# An antibody Fv against a DUF3568 family protein

Our target, a DUF3568 family protein from Planctomycetota: MDLCMKKGLCFMMPKNLLYIALLGITLFSNYGCVATLLVGGGAGAGTVAYLKGELKSTEEASIGSVWQAAHRAMKDLGFIVTNEEKNNLSAKLIAHGSEDTKIEINLESVSARLTNVKIRVGVFGNESLSRLTLERIKKHL

Our starting antibody Fv: VH: DVQLQESGPSLVKPSQTLSLTCSVTGDSVSDNALSWIRKFPGNRLEYMGYVSILGIIYYNPSLKSRISITRDTSKNQYYLDLNSVTTEDTATYYCANWELDYWGQGTLVTVSA VL: DIVLTQSPATLSVTPGNSVSLSCRASQSVDTFLHWYQQKSHESPRLLIKAASTLFSGIPSRFSGSGSGTDFTLSINSVETEDFGMYFCQQNKDQFYTFGGGTKLEIK

Modelled complex:
């Protein structure tokens, strides 16, 4: 979390290195606003990414804790869990809401304190509902 | 802090509609699913239904023909209507969040002729 | 409908002694089982979440155990403020149900 700037390291740099550091800061501000913040923001959370209709996130919690949080998230949204499979290493939850909207959540244990989460809504994906689902999961961790 | 307050009539005649309001302060209606619960004389609790943060509503099957739950997100209020009441509907009525960790104080509704 | 059966219906105890309350579900609720206390003229108060997690602000003399269909609420060294009604509640599916309650009273 703490940056080198708090220790005054940038002040001691040569002018050429200061220019390179400022260029790097500018790139960080422009390029990494959303993805970089998400990678560095959580307690052990990894990158949150949405690709090909699937939202992926790594959460700092056991698979059991994320499983409980996922069920609570379905209740928050009013989705009915219709299928579930779980063991110590992976889990899958399928839930249905109004108008046959389907949420599929896949969990994979990375370690005792890290779980990969994959969320897919419908056949074609729905990014806003996928992100809301993740937000509700995180509120229950 | 989240606070929930039930309001409405304390006396309703048989065959009429019981109508209650739950007012939410300190949090947004859009952030919580909200439940209605009642406690009968004799300490039996019955879950009546809830509305999700997306506005999806679930009713206890035993009440489904008579119950309506609605909300108004601009007023942070939830509403319960129970039609065609009988003396068997005399109870203390509560609103609570989905996880039932924040409860209103409850309001006693008596159904009598 | 998932039926929750609590036993005993009434439990008399001398303060300082320990007790256990039972809740049995008609089908598995995994760990989606919660315990509430209700004293006269008060709203229910959550004690134990998800079978065994002590809710914030609840004294550590309360504990919960179980999964699936059989659940226990334990109170070590009952205090006078603990007397009242105790309910279990399941939220495994969208049609939540409560147990019939156990009345904890002074012996």
């Amino acid at each position: 979390m703490d940056l080198c700037m708090k220790k005054g390291l940038c002040f001691m740099m040569p002018k050429n290195l200061l220019y390179i550091a400022l260029l790097g800061i500018t790139l960080f501000s422009n390029y990494g606003c959303v993805a970089t913040l998400l990678v560095g923001g959580g307690a052990g959370a990894g990158t949150v990414a949405y690709l090909k209709g699937e939202l992926k996130s790594t959460e700092e919690a056991s698979i059991g804790s994320v499983w409980q949080a996922a069920h609570r998230a379905m209740k928050d949204l009013g989705f009915i869990v219709t299928n579930e499979e779980k063991n110590n290493l992976s889990a899958k939850l399928i839930a249905h809401g109004s108008e046959d909207t389907k949420i599929e959540i896949n969990l994979e244990s990375v370690s005792a304190r890290l779980t990969n989460v994959k969320i897919r809504v419908g056949v074609f994906g729905n990014e806003s509902l996928s992100r809301l689902t993740l937000e509700r999961i995180k509120k229950h961790l | 802090d989240v606070q929930l307050q039930e309001s409405g009539p304390s006396l309703v005649k048989p065959s009429q509609t019981l109508s209650l309001t739950c007012s939410v302060t300190g949090d947004s209606v859009s952030d919580n699913a909200l439940s209605w619960i009642r406690k009968f004389p004799g300490n039996r609790l019955e879950y009546m239904g809830y509305v999700s943060i997306l506005g999806i509503i679930y009713y206890n099957p035993s009440l489904k023909s008579r119950i309506s739950i609605t909300r108004d997100t601009s007023k942070n209020q939830y509403y319960l209507d129970l039609n065609s009441v009988t003396t068997e509907d005399t109870a203390t009525y509560y609103c609570a969040n989905w996880e039932l960790d924040y409860w209103g104080q409850g309001t006693l509704v008596t159904v009598s002729a | 409908d998932i039926v929750l059966t609590q036993s005993p219906a009434t439990l008399s105890v001398t303060p300082g002694n320990s007790v256990s309350l039972s809740c049995r579900a008609s089908q598995s609720v995994d760990t989606f089982l919660h315990w509430y206390q209700q004293k006269s003229h008060e709203s229910p108060r959550l004690l134990i979440k998800a079978a065994s997690t002590l809710f914030s602000g609840i004294p550590s003399r309360f504990s919960g155990s179980g999964s699936g269909t059989d659940f226990t609420l334990s109170i070590n060294s009952v205090e006078t403020e603990d007397f009242g009604m105790y309910f279990c509640q399941q939220n495994k599916d969208q049609f939540y149900t409560f147990g019939g309650g156990t009345k904890l009273e002074i012996k």

The site is largely helical. The heavy chain (HC) covers the target's Lys75 to Ile80 and reaches Arg136 and His140, while the light chain (LC) meets Gln68, His71, Arg72, Lys75, Ile80 and Glu84. Binder residues always carry HC or LC and are numbered sequentially along each chain; unmarked residues are the target's.

Every structure and binding effect here, however plausible, is computed rather than measured. We compare each variant with the working design, the best one so far.

## The heavy-chain loops and their neighbours

We begin with leucine in place of HC Tyr58, aspartate in place of HC Glu99 and alanine in place of LC Asp93. The tyrosine hydrogen-bonds to the Gly78 backbone and rests on Gly78 and Ile80, the glutamate hydrogen-bonds to His140, and LC Asp93 grazes Lys75.

The bottom line is poorer predicted binding. HC Leu58 makes no lasting contact, HC Asp99 trades His140 for a salt bridge with Arg72, and LC Ala93 still grazes Lys75. LC Lys92 also loses its backbone bond to Lys75. The new bridge apparently cannot cover these losses.

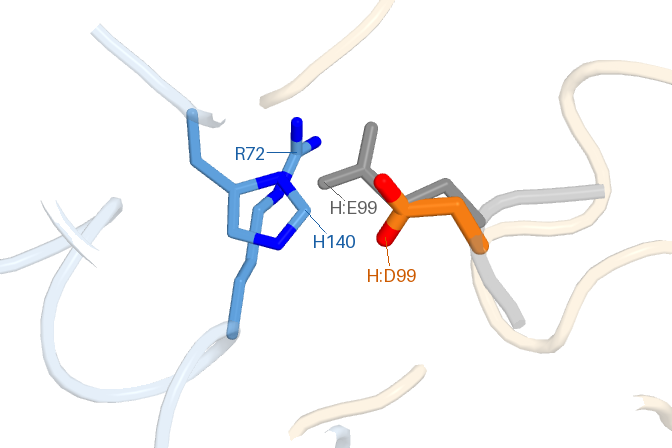
Aspartate in place of HC Glu99, with the old side chain gray and overlaid on the new pose, the new one orange, and target Arg72 and His140 blue. The close-ups each come from a single predicted structure, whose polar contacts are dashed; the text counts only contacts that most of the models share.

Now take threonine in place of HC Ser52, valine in place of HC Ile53 and glutamine in place of LC Tyr96. The serine touches Leu77 and bonds to its backbone. The isoleucine pairs backbones with Asp76 and contacts Asp76, Leu77 and Arg136, while the tyrosine lies against Lys75.

These edits are expected to lower affinity sharply. HC Thr52 loses the hydrogen bond, HC Val53 loses Leu77, and LC Gln96 leaves Lys75. HC Asn32 gains a bond to Lys139, but the combined losses probably outweigh it.

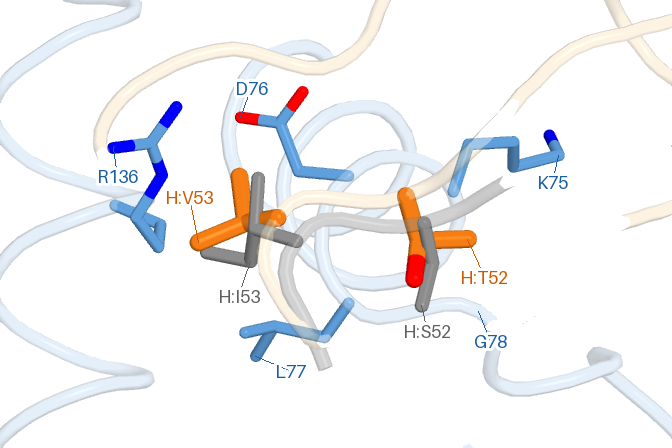
Valine in place of HC Ile53 and threonine in place of HC Ser52, beside target Lys75 to Gly78 and Arg136.

Next comes arginine in place of HC Tyr50, which hydrogen-bonds to the Lys75 backbone.

Predicted binding moves steeply downward, and the variant has no reliable placement on the target. A positive charge beside Lys75 is a plausible cause.

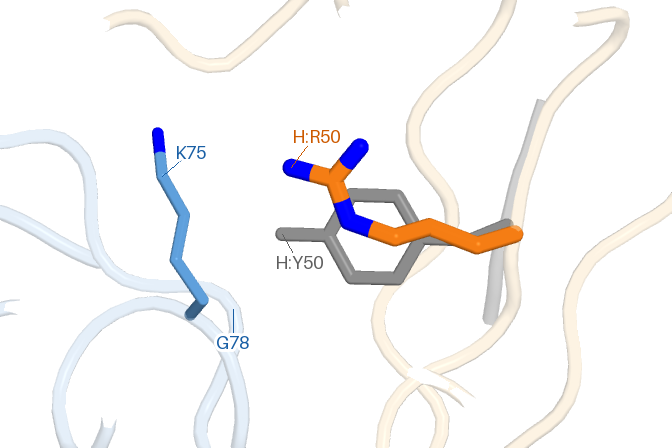
Arginine in place of HC Tyr50, overlaid on the earlier pose near target Lys75 and Gly78.

Consider leucine in place of HC Trp98, whose rings lie against Arg72 and Lys75.

The modelled interface is likely better, and this becomes the working design. HC Leu98 sits against Asp76, and HC Glu99 settles onto His140, though also near the like-charged Asp76. HC Asp31 and HC Tyr50 each lose a hydrogen bond, and HC Ile53 leaves Leu77. The contacts alone don't explain the gain; perhaps a smaller side chain fits the helix more comfortably.

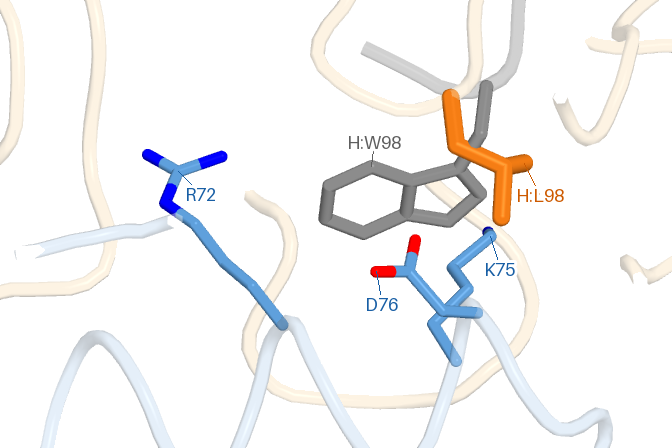
Leucine in place of HC Trp98, with target Arg72, Lys75 and Asp76.

## Around Lys75

On this new background, we revisit arginine in place of HC Tyr50, whose side chain now rests against Lys75.

The modelled complex appears far less stable, again with no dependable pose. Since the tyrosine's hydrogen bond is already gone, lost ring packing or charge repulsion is the likelier explanation.

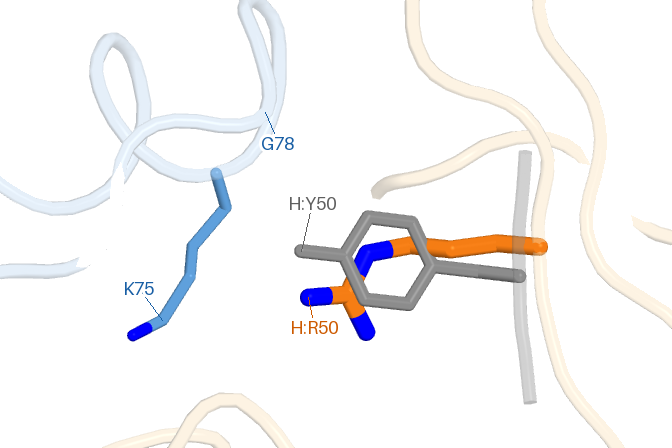
Arginine in place of HC Tyr50, near target Lys75 and Gly78.

The next variant combines arginine in place of HC Tyr50, leucine in place of HC Tyr58 and tryptophan in place of LC Gln94. The tyrosines cover Lys75, Gly78 and Ile80, with one bond to the Gly78 backbone. The glutamine touches Ile80 and makes a backbone hydrogen bond with Lys75.

The antibody is predicted to bind much less readily. HC Arg50 and HC Leu58 only brush the target, and LC Trp94 keeps Ile80 but loses the bond. The arginine alone could account for this, so we learn little about its companions.

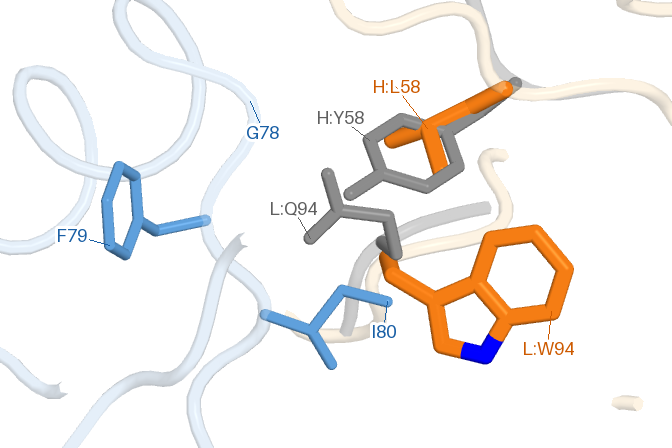
Leucine in place of HC Tyr58 and tryptophan in place of LC Gln94, with target Gly78, Phe79 and Ile80.

What about aspartate in place of LC Tyr96, another ring lying against Lys75?

The upshot is improved predicted binding, and we carry the edit forward. LC Asp96 forms a salt bridge with Lys75. LC Asn91 also gains packing against Arg72, and LC Lys49 no longer crowds that arginine's charge. The negative charge probably supplies what neither tyrosine nor the earlier glutamine could offer the lysine.

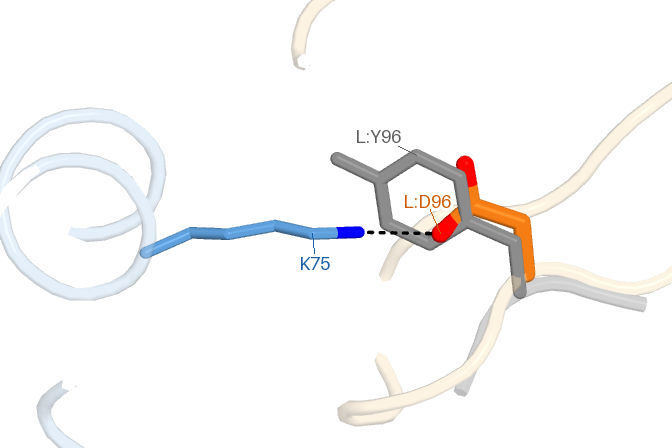
Aspartate in place of LC Tyr96, with target Lys75.

## The flanks of the site

We turn to glutamate in place of HC Asp101, a CDR-H3 residue with no consistent target contact.

This edit is expected to leave affinity about intact, and we keep the aspartate. The glutamate makes no lasting contact either, so the extra length presumably goes unused.

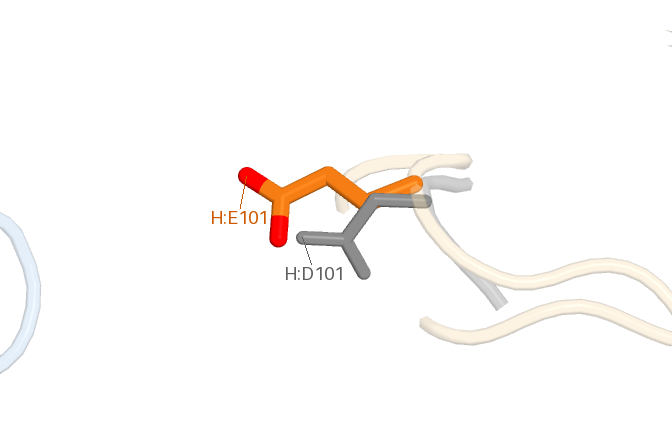
Glutamate in place of HC Asp101, with no target residue near enough to draw.

Over in CDR-L1, we have leucine in place of LC Phe32, which sits against Trp67, Gln68 and His71.

Predicted binding moves in neither direction to speak of, and the phenylalanine stays. Leucine keeps Gln68 and His71 and exchanges Trp67 for Arg72, while LC Lys92 picks up His71. Hydrophobic cover seems sufficient here, even without a ring.

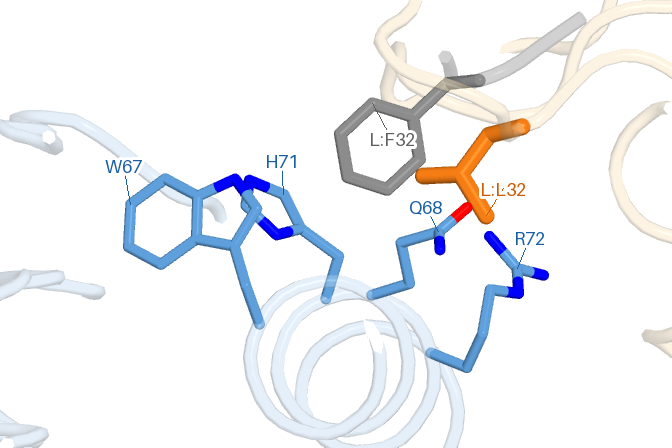
Leucine in place of LC Phe32, with target Trp67, Gln68, His71 and Arg72.

Now consider arginine in place of HC Ile53, threonine in place of HC Ile56 and lysine in place of LC Thr31. HC Ile53 pairs backbones with Asp76 and contacts Asp76 and Arg136. HC Ile56 skims Leu77, Gly78 and Ser98, and LC Thr31 hydrogen-bonds to Gln68.

The modelled interface is likely far worse, with no trustworthy pose to inspect. Adding two positive charges against an already basic surface may be responsible, but we cannot separate the edits.

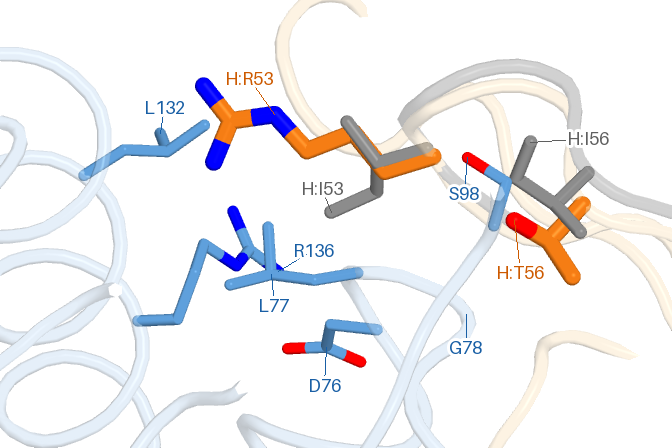
Arginine in place of HC Ile53 and threonine in place of HC Ile56, overlaid on the earlier pose near target Asp76, Leu77, Gly78 and Arg136.

Then comes leucine in place of HC Ile53, that same neighbour of Asp76 and Arg136.

The modelled complex appears about as stable, so we retain isoleucine. Leucine gives up packing on Asp76 but preserves the backbone bond and the Arg136 contact, which may be enough.

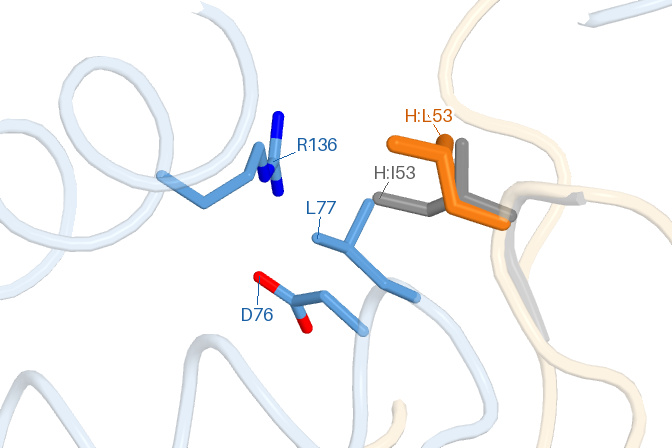
Leucine in place of HC Ile53, with the old binder overlaid on the new pose and target Asp76, Leu77 and Arg136.

## Arg72 and the CDR-H2 tip

Here we take asparagine in place of HC Ile53, tyrosine in place of LC Phe32 and glutamine in place of LC Asn91. The first two original residues cover Asp76 and Arg136, and Trp67, Gln68 and His71, respectively. LC Asn91 nestles against Arg72 and hydrogen-bonds to it.

This variant is predicted to bind far less readily and finds no convincing pose. Added polarity at two hydrophobic contacts, or a longer amide at Arg72, could each be the cause.

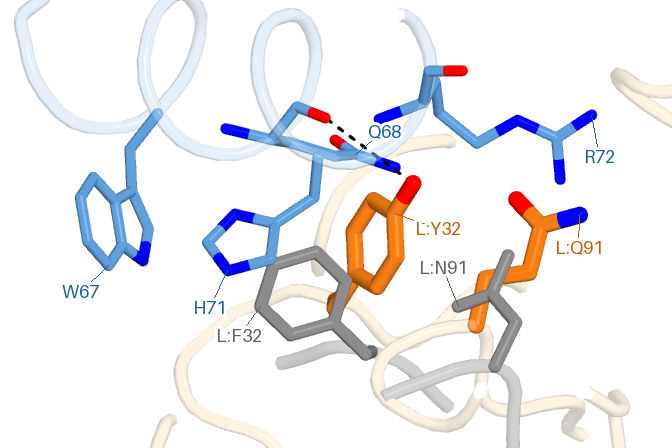
Tyrosine in place of LC Phe32 and glutamine in place of LC Asn91, with target Trp67, Gln68, His71 and Arg72.

Next are tyrosine in place of HC Leu54, tryptophan in place of LC Phe32 and arginine in place of LC Asn91. The leucine touches Leu77, the phenylalanine covers Trp67, Gln68 and His71, and the asparagine holds Arg72.

The net result is much poorer predicted binding, and the pose is again uncertain. All three side chains grow, and one brings positive charge toward Arg72, so crowding and repulsion are both plausible.

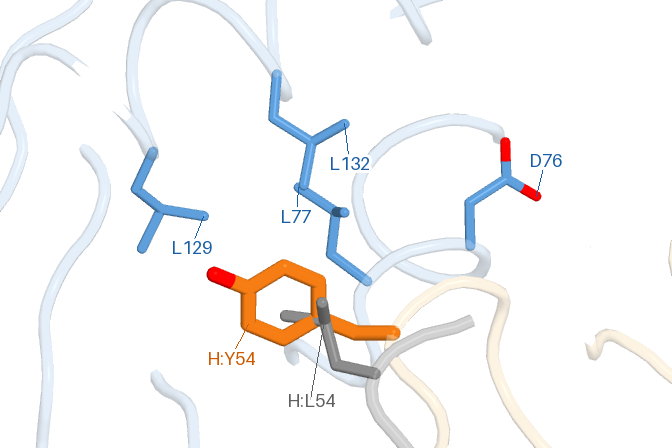
Tyrosine in place of HC Leu54, overlaid on the earlier pose near target Asp76, Leu77, Leu129 and Leu132.

Now we have alanine in place of HC Ser52, glutamine in place of HC Leu54 and glutamate in place of LC Asp30. Both HC residues rest on Leu77, and the aspartate hydrogen-bonds to Trp67.

Together these edits are expected to raise affinity, and all three enter the working design. HC Ala52 lightly touches Lys75 through Gly78, and HC Gln54 skims Asp76, Leu77, Leu129 and Leu132. LC Glu30 keeps the Trp67 bond but approaches the like-charged Glu84. These contacts don't explain the gain, and no single edit can claim it.

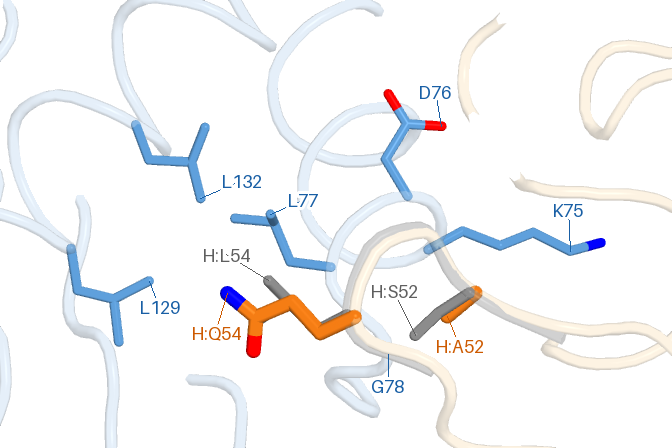
Glutamine in place of HC Leu54 and alanine in place of HC Ser52, with target Lys75 to Gly78, Leu129 and Leu132.

Consider glutamate in place of HC Asp31, leucine in place of LC Asn91 and tyrosine in place of LC Gln94. The aspartate forms a salt bridge with Arg136, the asparagine hydrogen-bonds to Arg72, and the glutamine touches Ile80 and bonds to Lys75.

Predicted binding heads sharply downward. HC Glu31 hardly meets Arg136, while LC Leu91 and LC Tyr94 keep their packing but lose their hydrogen bonds. HC Tyr47 also loses its bond to Lys75. Packing alone apparently cannot replace this polar network.

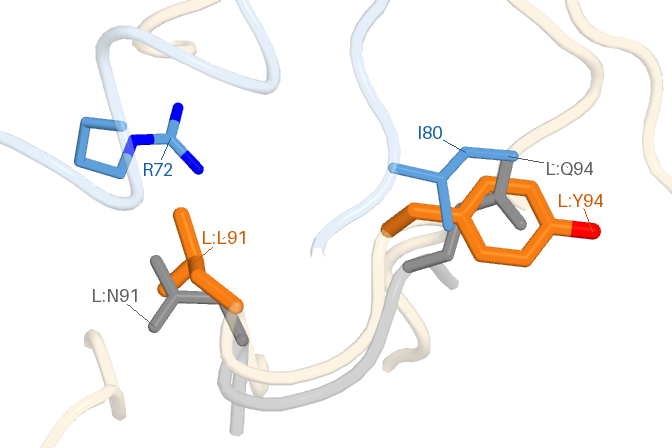
Tyrosine in place of LC Gln94 and leucine in place of LC Asn91, with target Arg72 and Ile80.

## What this target wants

The best design overall carries HC Ala52, HC Gln54, HC Leu98, LC Glu30 and LC Asp96. It is predicted to bind far better than the start, with a confidently modelled interface.

Its sequence: VH: DVQLQESGPSLVKPSQTLSLTCSVTGDSVSDNALSWIRKFPGNRLEYMGYVAIQGIIYYNPSLKSRISITRDTSKNQYYLDLNSVTTEDTATYYCANLELDYWGQGTLVTVSA VL: DIVLTQSPATLSVTPGNSVSLSCRASQSVETFLHWYQQKSHESPRLLIKAASTLFSGIPSRFSGSGSGTDFTLSINSVETEDFGMYFCQQNKDQFDTFGGGTKLEIK

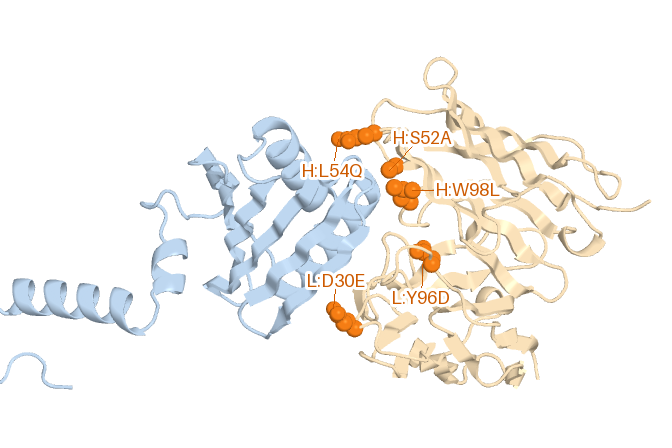
The whole final complex, with the target pale blue, the binder pale orange and side chains that differ from the start as orange spheres.

The predictions favor surrounding Lys75 with an acid at LC 96, the ring of HC Tyr50, and leucine rather than tryptophan at HC 98. Single edits support these choices. Leucine can substitute at HC 53 and LC 32, suggesting that both need hydrophobic cover of moderate size.

Combined edits give weaker evidence for keeping the polar partners: LC Asn91 for Arg72, LC Gln94 for Lys75, HC Tyr58 for the Gly78 backbone, HC Asp31 for Arg136, HC Glu99 for His140 and LC Thr31 for Gln68. HC Ala52, HC Gln54 and LC Glu30 are favored only as a set.

Above all, the predictions argue against arginine at HC 50. More tentatively, they discourage other new positive charges facing this basic surface, and bulkier side chains that sacrifice its hydrogen bonds.